Q: The target is the bacterial ATP-dependent Clp protease adaptor ClpS: MSSDSPTSTVKPPDIKPEVAPPATNILPPFHVILHNDDVNDFGYVVMSLISVTPVREKHAVQITQVAHARGRSLVMTTHKERAELYRDRLRSRHLTATIEPAL

The starting binder is a nanobody: EVQLVESGGGLVQTGGSLRLSCTASGSGLSIESLGWYRQVPGTQYELVAGISRSLRLIYEDSVKGRFTISRDNAKNTLYLQMNSLKPEDTGMYYCAGILDELYKLSWGQGTQVTVSS

The predicted pose of the binder on its target:
């Protein structure tokens, strides 16, 4: 994603009012999503979540239950680069994980 | 009601070994997973090693090659053989697992492992 931060004074056209916009570089958060699969047993998924993410152990059980019941479950919401890290860690355990913008 | 009982902790010098044991028991016992967790005070639990119903193993990277998890299904007992112990392995070690159809993580009381210089 592009970084866009400079607030600058632009030479105005003939009739523009001058308003300085706020300078904000807020990157959108991303959801890390675990998807259900029929290959990995419940216990393995729970332990994998605990092992390769900062998810608390009770939450790991809940995430796994939701993925099983509804096909997908939110693991966490974080910055894009960190979401990609955790998606890749989950994939390294042969789990099905994706990321998507939190908007 | 299911329960876990740990044993085998203690004080050992750097480079030494310990073997932890964890026995699962209770009515309705159906083991989906069993594992060893340790806690550095003020932080969340860290999975040290675990085994699932389908016999898949997980080890924390820092213990690979030094620790070995194994299970005696006849006794419903999980073992953790800890070799080449380091001071950073010091902590409270808990056996935990999903032991019935409630899909709830059940915990033992913990056993202290202390590795001295």
């Amino acid at each position: 994603m592009s970084s866009d931060s400079p607030t600058s004074t632009v030479k105005p056209p003939d009739i523009k009012p001058e308003v300085a916009p706020p300078a904000t570089n807020i990157l959108p958060p991303f959801h890390v999503i675990l998807h259900n699969d029929d290959v990995n047993d419940f216990g393995y998924v729970v332990m994998s979540l605990i092992s390769v993410t900062p998810v608390r152990e009770k939450h790991a059980v809940q995430i796994t239950q939701v993925a099983h019941a509804r096909g997908r479950s939110l693991v966490m919401t974080t910055h894009k680069e960190r979401a990609e890290l955790y998606r890749d860690r989950l994939r390294s355990r042969h789990l099905t994980a994706t990321i998507e913008p939190a908007l | 009601e299911v329960q876990l009982v740990e044993s085998g902790g203690g004080l050992v010098q750097t480079g030494g070994s310990l073997r932890l044991s964890c026995t699962a028991s209770g009515s309705g016992l159906s083991i989906e997973s069993l594992g060893w967790y340790r806690q550095v005070p003020g932080t969340q639990y860290e999975l040290v090693a675990g085994i699932s119903r389908s016999l898949r193993l997980i080890y924390e990277d820092s213990v690979k090659g030094r620790f070995t998890i194994s299970r005696d299904n006849a006794k419903n007992t999980l073992y953790l053989q800890m070799n080449s112990l380091k001071p950073e392995d010091t902590g409270m070690y808990y056996c935990a697992g999903i032991l019935d159809e409630l899909y709830k993580l059940s915990w033992g009381q913990g056993t202290q492992v202390t590795v001295s210089s």

Where do they meet?

A: On a mostly helical patch of ClpS. The target's Phe42, Gly43, Tyr44, Val46, Met47 and Ile50 form a largely nonpolar surface, flanked by its Asn40, Asp41 and Glu57. The nanobody uses all three CDRs and some framework. Numbering is sequential along each chain, and residues are the binder's unless assigned to the target. All structures and binding effects here are computed, with no experimental test.

Q: Would p.Ser33Ala with p.Ser54Arg disrupt binding?

A: No, the pair is predicted to enhance it, and this design becomes the parent sequence. In CDR1, Ala33 rests on target Gly43 and Met47 as serine does, but without a hydroxyl against that nonpolar surface. In CDR2, Arg54 trades serine's hydrogen bonds to target Asp41 for packing against it and a hydrogen bond to the target's Val39 backbone. Either edit could supply the gain.

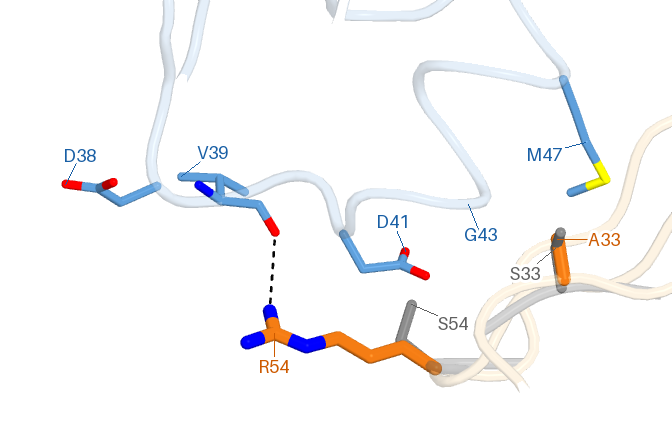
The p.Ser33Ala and p.Ser54Arg edits, with old side chains gray, new ones orange, and target residues including Val39, Asp41 and Met47 blue. Dashes in these pictures mark polar contacts in a single prediction; only those that persist from model to model count as bonds in the text.

Q: Does p.Ser52Asp with p.Leu105Asp strengthen binding?

A: No, predicted binding gets far weaker, and no reliable bound arrangement emerges. In the parent sequence, CDR2's Ser52 hydrogen-bonds to target Asp41, and CDR3's Leu105 lies against target Glu57. Each edit would put an acid beside an acid, so repulsion is plausible at both.

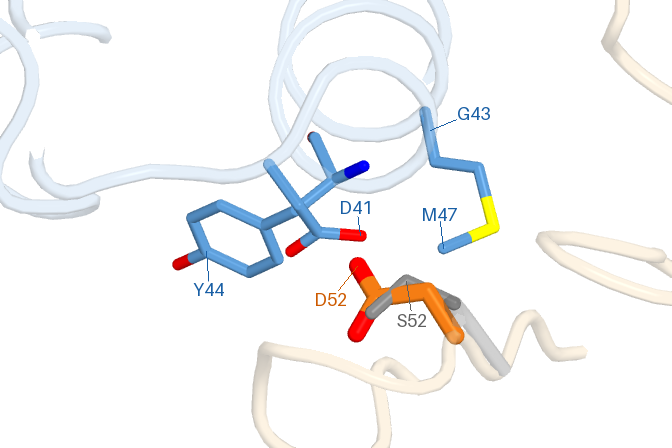
The p.Ser52Asp edit overlaid on the parent pose, with target Asp41, Gly43, Tyr44 and Met47.

Q: Would the p.Gly50Asn variant bind more weakly than the parent sequence, or more strongly?

A: Far more weakly, the prediction says. Gly50 in CDR2 grazes target Met47, and the asparagine variant cannot be placed with confidence. There may be no room for a side chain here.

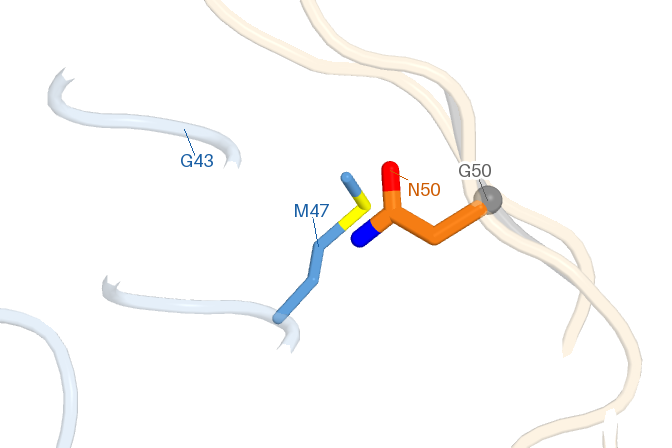
The p.Gly50Asn edit overlaid on the parent pose, beside target Gly43 and Met47.

Q: Suppose someone swaps in p.Arg53Asn. Is that an upgrade?

A: No, a predicted downgrade. Arg53 in CDR2 has a backbone hydrogen bond to target Asp41, whereas Asn53 hardly reaches that residue. Arginine may support the loop's shape or offer a useful positive charge near the acid.

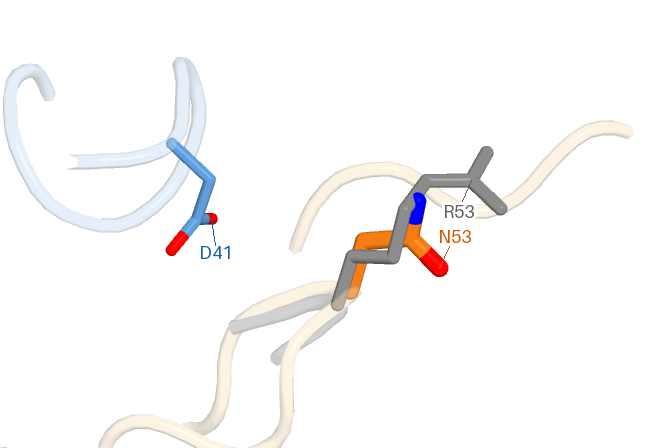
The p.Arg53Asn edit beside target Asp41.

Q: Would p.Gly50Pro with p.Leu57Asp disrupt binding?

A: Yes, modeled binding is severely disrupted, leaving no dependable pose. In the parent sequence, Gly50 only brushes target Met47, as CDR2's Leu57 does target Tyr44. Proline could crowd the site or distort the backbone, though the new aspartate may contribute too.

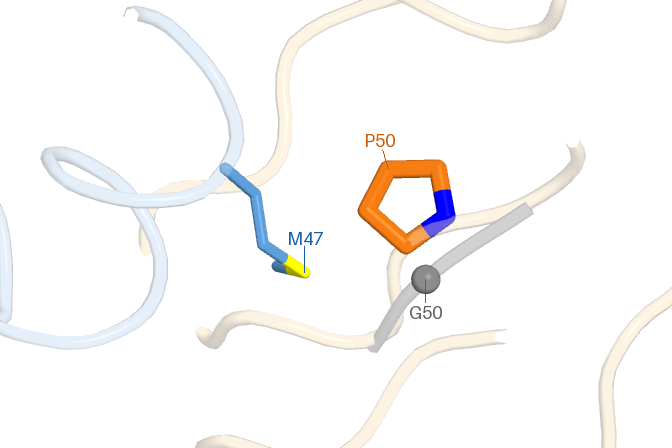
The p.Gly50Pro edit superimposed on the parent pose, near target Met47.

Q: Does p.Ile58Val strengthen binding?

A: No, predicted binding stays about the same, so the parent sequence keeps isoleucine. Ile58 in CDR2 sits against target Tyr44, Met47 and Ser48. The shorter valine loses the serine contact but keeps the tyrosine and methionine, suggesting that those matter more.

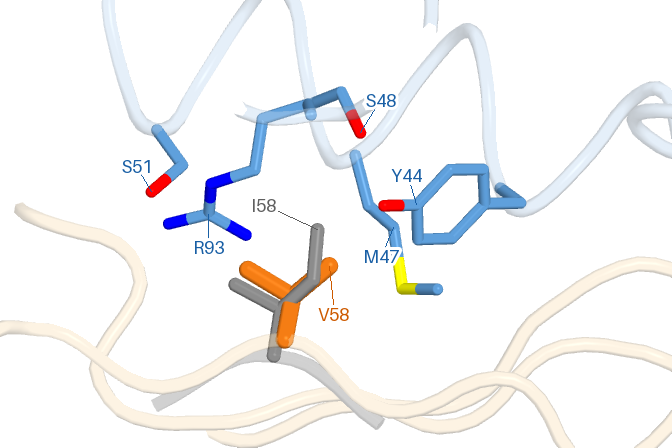
The p.Ile58Val edit with target Tyr44, Met47 and Ser48.

Q: Would a design with p.Leu57Phe and p.Leu102Gln bind more weakly or more strongly?

A: Probably neither; it is predicted to be roughly equal and is not carried forward. Phe57 skims target Tyr44 as leucine does, and just reaches target Arg93. In CDR3, position 102 stays at the fringe of target Gln65. Both positions appear peripheral.

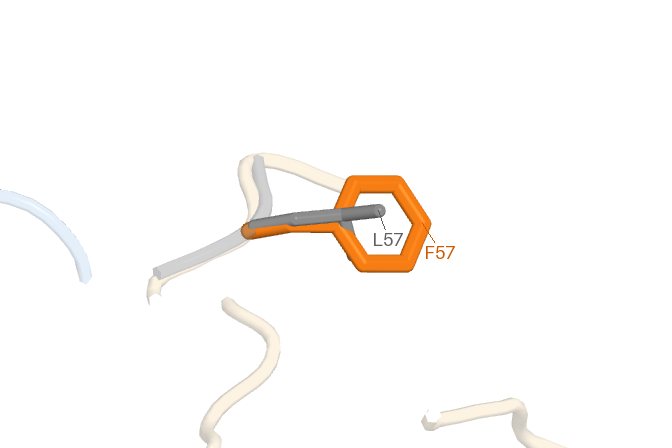
The p.Leu57Phe edit, with no target residue near enough to draw.

Q: Suppose p.Arg53Glu goes in. Is that an upgrade?

A: No, a large predicted downgrade. Like asparagine, glutamate loses the backbone hydrogen bond to target Asp41. It also brings negative charge near that acid, which could explain why it fares worse than the neutral replacement.

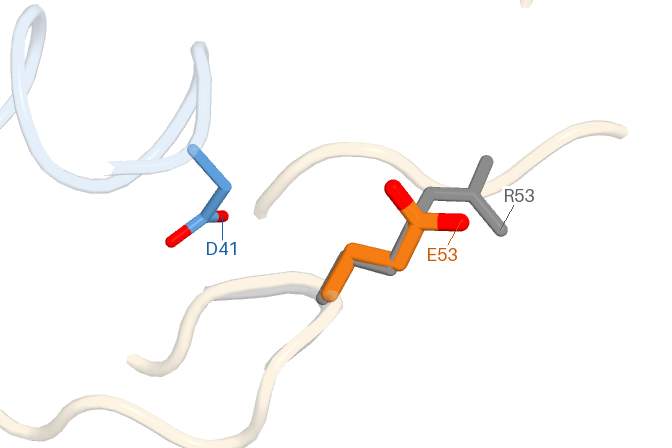
The p.Arg53Glu edit beside target Asp41.

Q: Would p.Arg54Val with p.Tyr103Gln disrupt binding?

A: Yes, a severe loss is predicted. Val54 still meets target Asp41 but lacks arginine's hydrogen bond to the target's Val39 backbone, and Ser52 loses contact with target Gly43. In CDR3, Gln103 keeps tyrosine's contact with target Phe42 and adds packing and a hydrogen bond to target Gln65. Losing arginine, placing a polar group against the target's phenylalanine, or both may outweigh that addition.

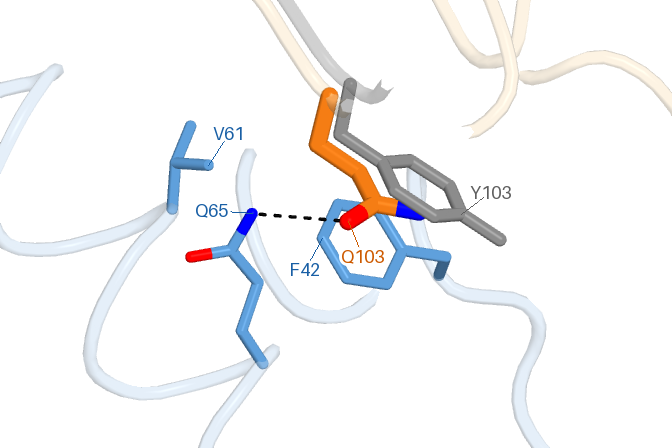
The p.Tyr103Gln edit among target Phe42, Val61 and Gln65.

Q: Does p.Tyr103Leu strengthen binding?

A: No, computed binding is about unchanged, and tyrosine stays. Leucine also lies against target Phe42 and adds contact with target Gln65. A nonpolar side chain apparently serves here without an aromatic ring.

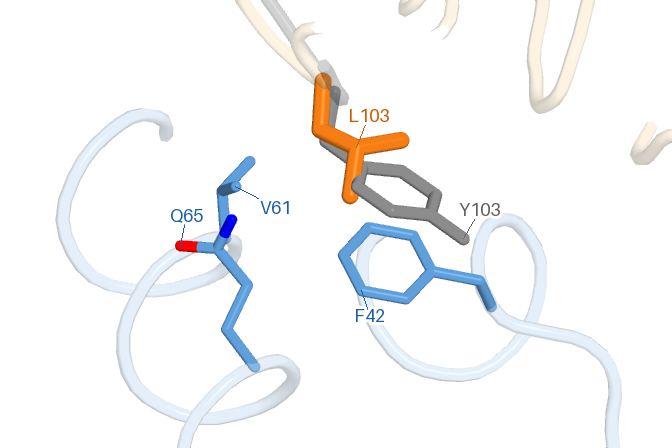
The p.Tyr103Leu edit among target Phe42, Val61 and Gln65.

Q: Would p.Arg56Asn with p.Ile58Phe make binding weaker or stronger?

A: Far weaker by prediction, with no trustworthy placement on ClpS. In the parent sequence, CDR2's Arg56 hydrogen-bonds to target Asn40 and leans on target Tyr44, while Ile58 fits against target Tyr44, Met47 and Ser48. Asparagine may be too short or phenylalanine too bulky; this design cannot separate the two.

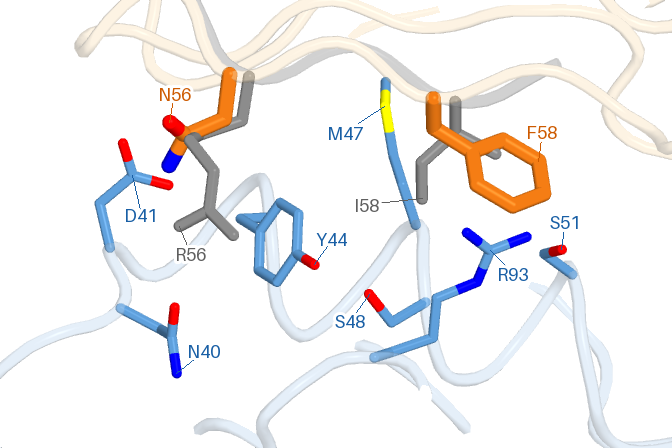
The p.Arg56Asn and p.Ile58Phe edits with target Asn40, Tyr44, Met47 and Ser48.

Q: Suppose someone makes p.Arg54Tyr. Is that an upgrade?

A: No, it is modeled as a downgrade. Tyrosine keeps contact with target Asp41 but loses the hydrogen bond to the target's Val39 backbone. In the framework, Tyr37 replaces Leu47 against target Ile50. As with valine, the missing bond or positive charge may be the cost.

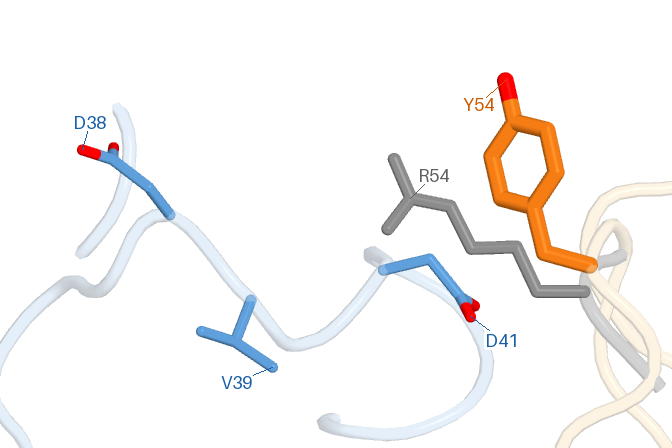
The p.Arg54Tyr edit beside target Asp38, Val39 and Asp41.

Q: Would p.Leu34Phe with p.Gly50Asp disrupt binding?

A: Yes, predicted binding falls sharply, and the pose is uncertain. CDR1's Leu34 and CDR2's Gly50 both have only glancing contact with target Met47 in the parent sequence. Another poor result on replacing Gly50 fits a tight space, although the larger Phe34 could also disturb the nanobody's fold.

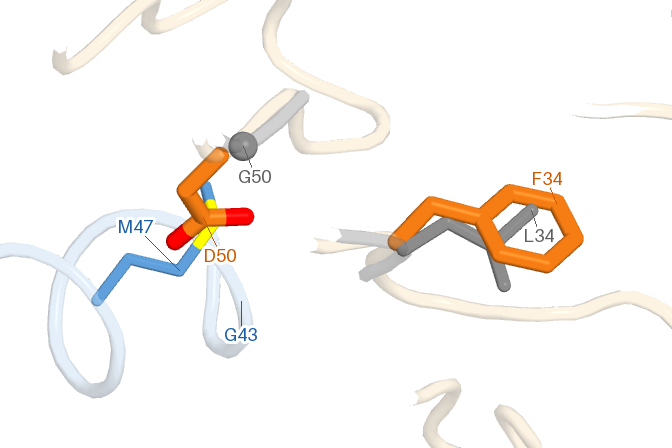
The p.Leu34Phe and p.Gly50Asp edits overlaid on the parent pose, with target Gly43 and Met47.

Q: Does p.Ser52Arg with p.Tyr59Glu strengthen binding?

A: No, it is expected to get far weaker, with no convincing complex. The small Ser52 bonds to target Asp41 while tucked against target Gly43 and Tyr44, so arginine may not fit despite its complementary charge. Tyr59 in CDR2 has no consistent target contact, but replacing it could matter indirectly.

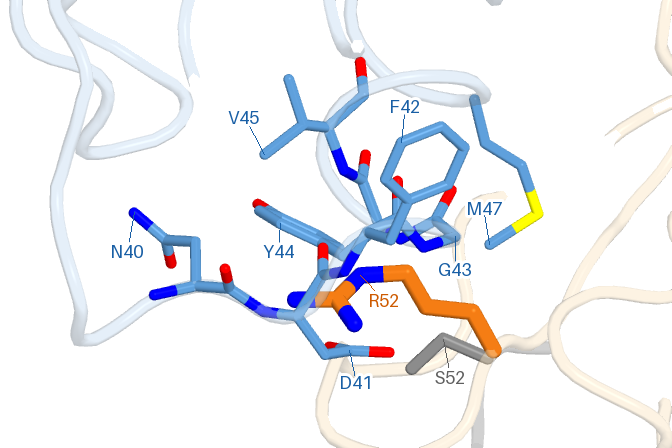
The p.Ser52Arg edit superimposed on the parent pose, with target Asp41, Gly43, Tyr44 and their neighbors.

Q: Would the variant with p.Ser52Thr and p.Leu57Val bind more weakly or more strongly?

A: Much more weakly, according to the prediction. Yet Thr52 keeps serine's hydrogen bond to target Asp41 and its packing with target Gly43 and Tyr44. Position 57 loses its faint touch on target Tyr44, and Leu47 leaves target Ile50. These modest changes do not explain so large a drop.

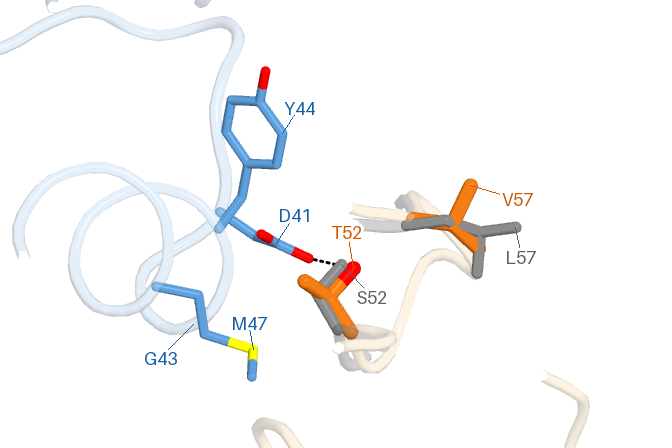
The p.Ser52Thr and p.Leu57Val edits with target Asp41, Gly43, Tyr44 and Met47.

Q: Suppose someone swaps in p.Leu105Phe. Is that an upgrade?

A: Yes, a predicted upgrade, and this design becomes the parent sequence. Phe105 keeps leucine's contact with target Glu57 and also reaches target Ile50. In the framework, Tyr37 shifts from target Glu57 to target Ile50, which Leu47 leaves, and Tyr45 gains a hydrogen bond to target Glu57. The larger ring probably covers more nonpolar surface, and the rearrangement may help.

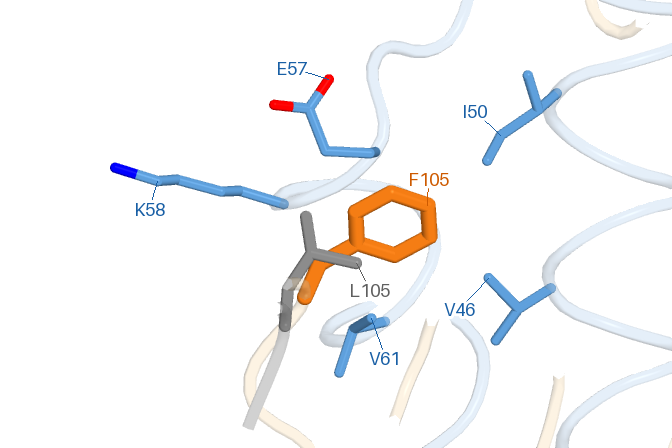
The p.Leu105Phe edit among target Val46, Ile50, Glu57 and Val61.

Q: Would p.Glu32Asp with p.Arg56Gly disrupt binding?

A: Yes, heavy disruption is predicted. Gly56 loses arginine's hydrogen bond to target Asn40 and most of its contact with target Tyr44. In CDR1, where Glu32 only grazes the target, Asp32 bonds to the target's Gly43 backbone but sits close to the like charge of target Asp41. Phe105 gains target Val46, while Tyr37 loses target Ile50. Either the missing arginine or the repulsion could be responsible.

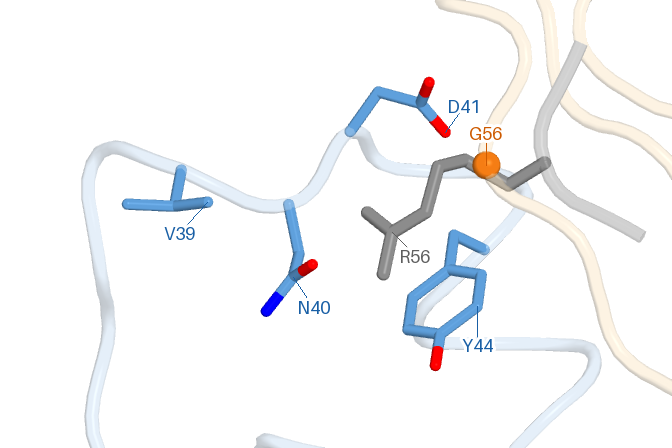
The p.Arg56Gly edit with target Val39, Asn40, Asp41 and Tyr44.

Q: Does p.Leu34Ile strengthen binding?

A: No, modeled binding stays about level, and leucine is retained. Both side chains are nonpolar, similar in size and in only marginal contact with target Met47, so the interface probably changes little.

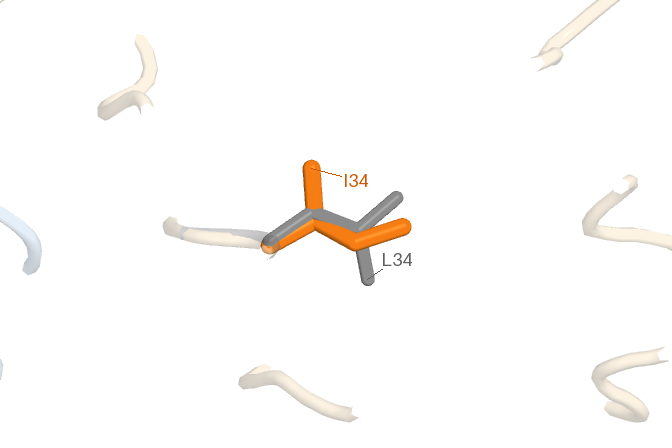
The p.Leu34Ile edit, with no target residue close enough to show.

Q: Would p.Ile51Asp with p.Ile98Val leave binding weaker or stronger?

A: Far weaker is the prediction. In CDR3, Ile98 contacts target Phe42, Val46 and Val61, whereas Val98 meets target Gly43 and Val46. Tyr45 loses its bond to target Glu57 and Ile58 leaves target Met47 and Ser48, while Tyr37 and Leu47 find new contacts around target Met47 and Ser51. CDR2's position 51 scarcely meets target Met47 in either design, but a charge there might unsettle the fold. Either edit could shift the interface.

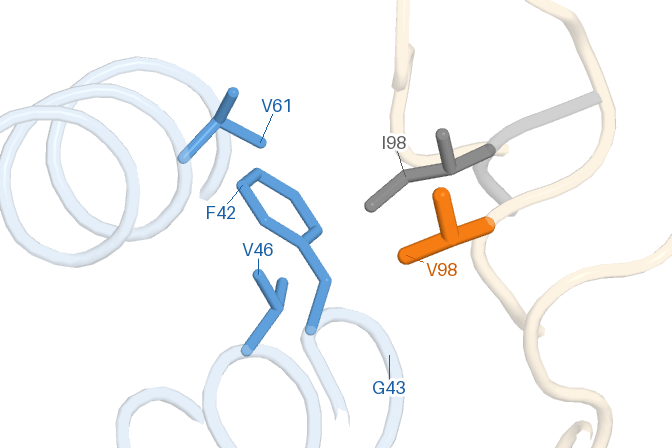
The p.Ile98Val edit among target Phe42, Gly43, Val46 and Val61.

Q: Which design comes out best overall?

A: The one carrying p.Ser33Ala, p.Ser54Arg and p.Leu105Phe. It is predicted to bind far better than the start, with a confidently modeled interface: EVQLVESGGGLVQTGGSLRLSCTASGSGLSIEALGWYRQVPGTQYELVAGISRRLRLIYEDSVKGRFTISRDNAKNTLYLQMNSLKPEDTGMYYCAGILDELYKFSWGQGTQVTVSS

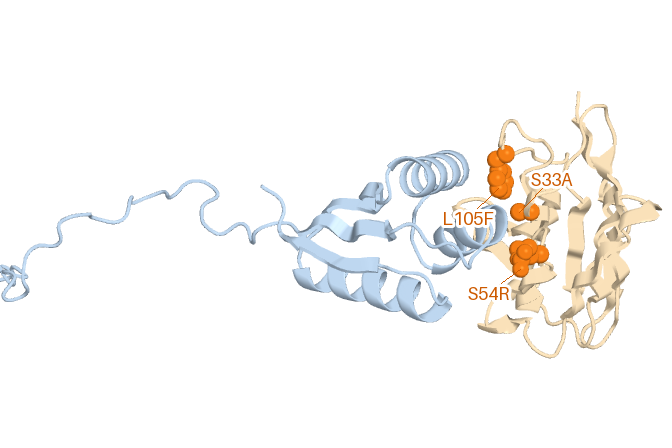
The whole complex, with ClpS pale blue, the nanobody pale orange, and the side chains from p.Ser33Ala, p.Ser54Arg and p.Leu105Phe as orange spheres.

Q: What does this target want from a binder?

A: The predictions favor small residues over target Gly43 and Met47: Ala33, Gly50 and Ser52, the last also bonding to target Asp41. Around them they favor nonpolar packing, with isoleucine or valine at 58 against target Tyr44 and Met47, Ile98 against target Phe42, Val46 and Val61, tyrosine or leucine at 103, and phenylalanine at 105 reaching target Ile50. Framework Tyr37, Tyr45, Leu47 and Trp107 complete the surface over target Met47, Ile50 and Glu57.

Near the target's Asn40 and Asp41, they favor arginine at 53, 54 and probably 56. The bond from Arg54 to target Val39 is absent in the final model, so charge may matter more there. They disfavor new acids near target Asp41, replacing Gly50 and enlarging Ser52, although the evidence at 52 comes only from paired edits.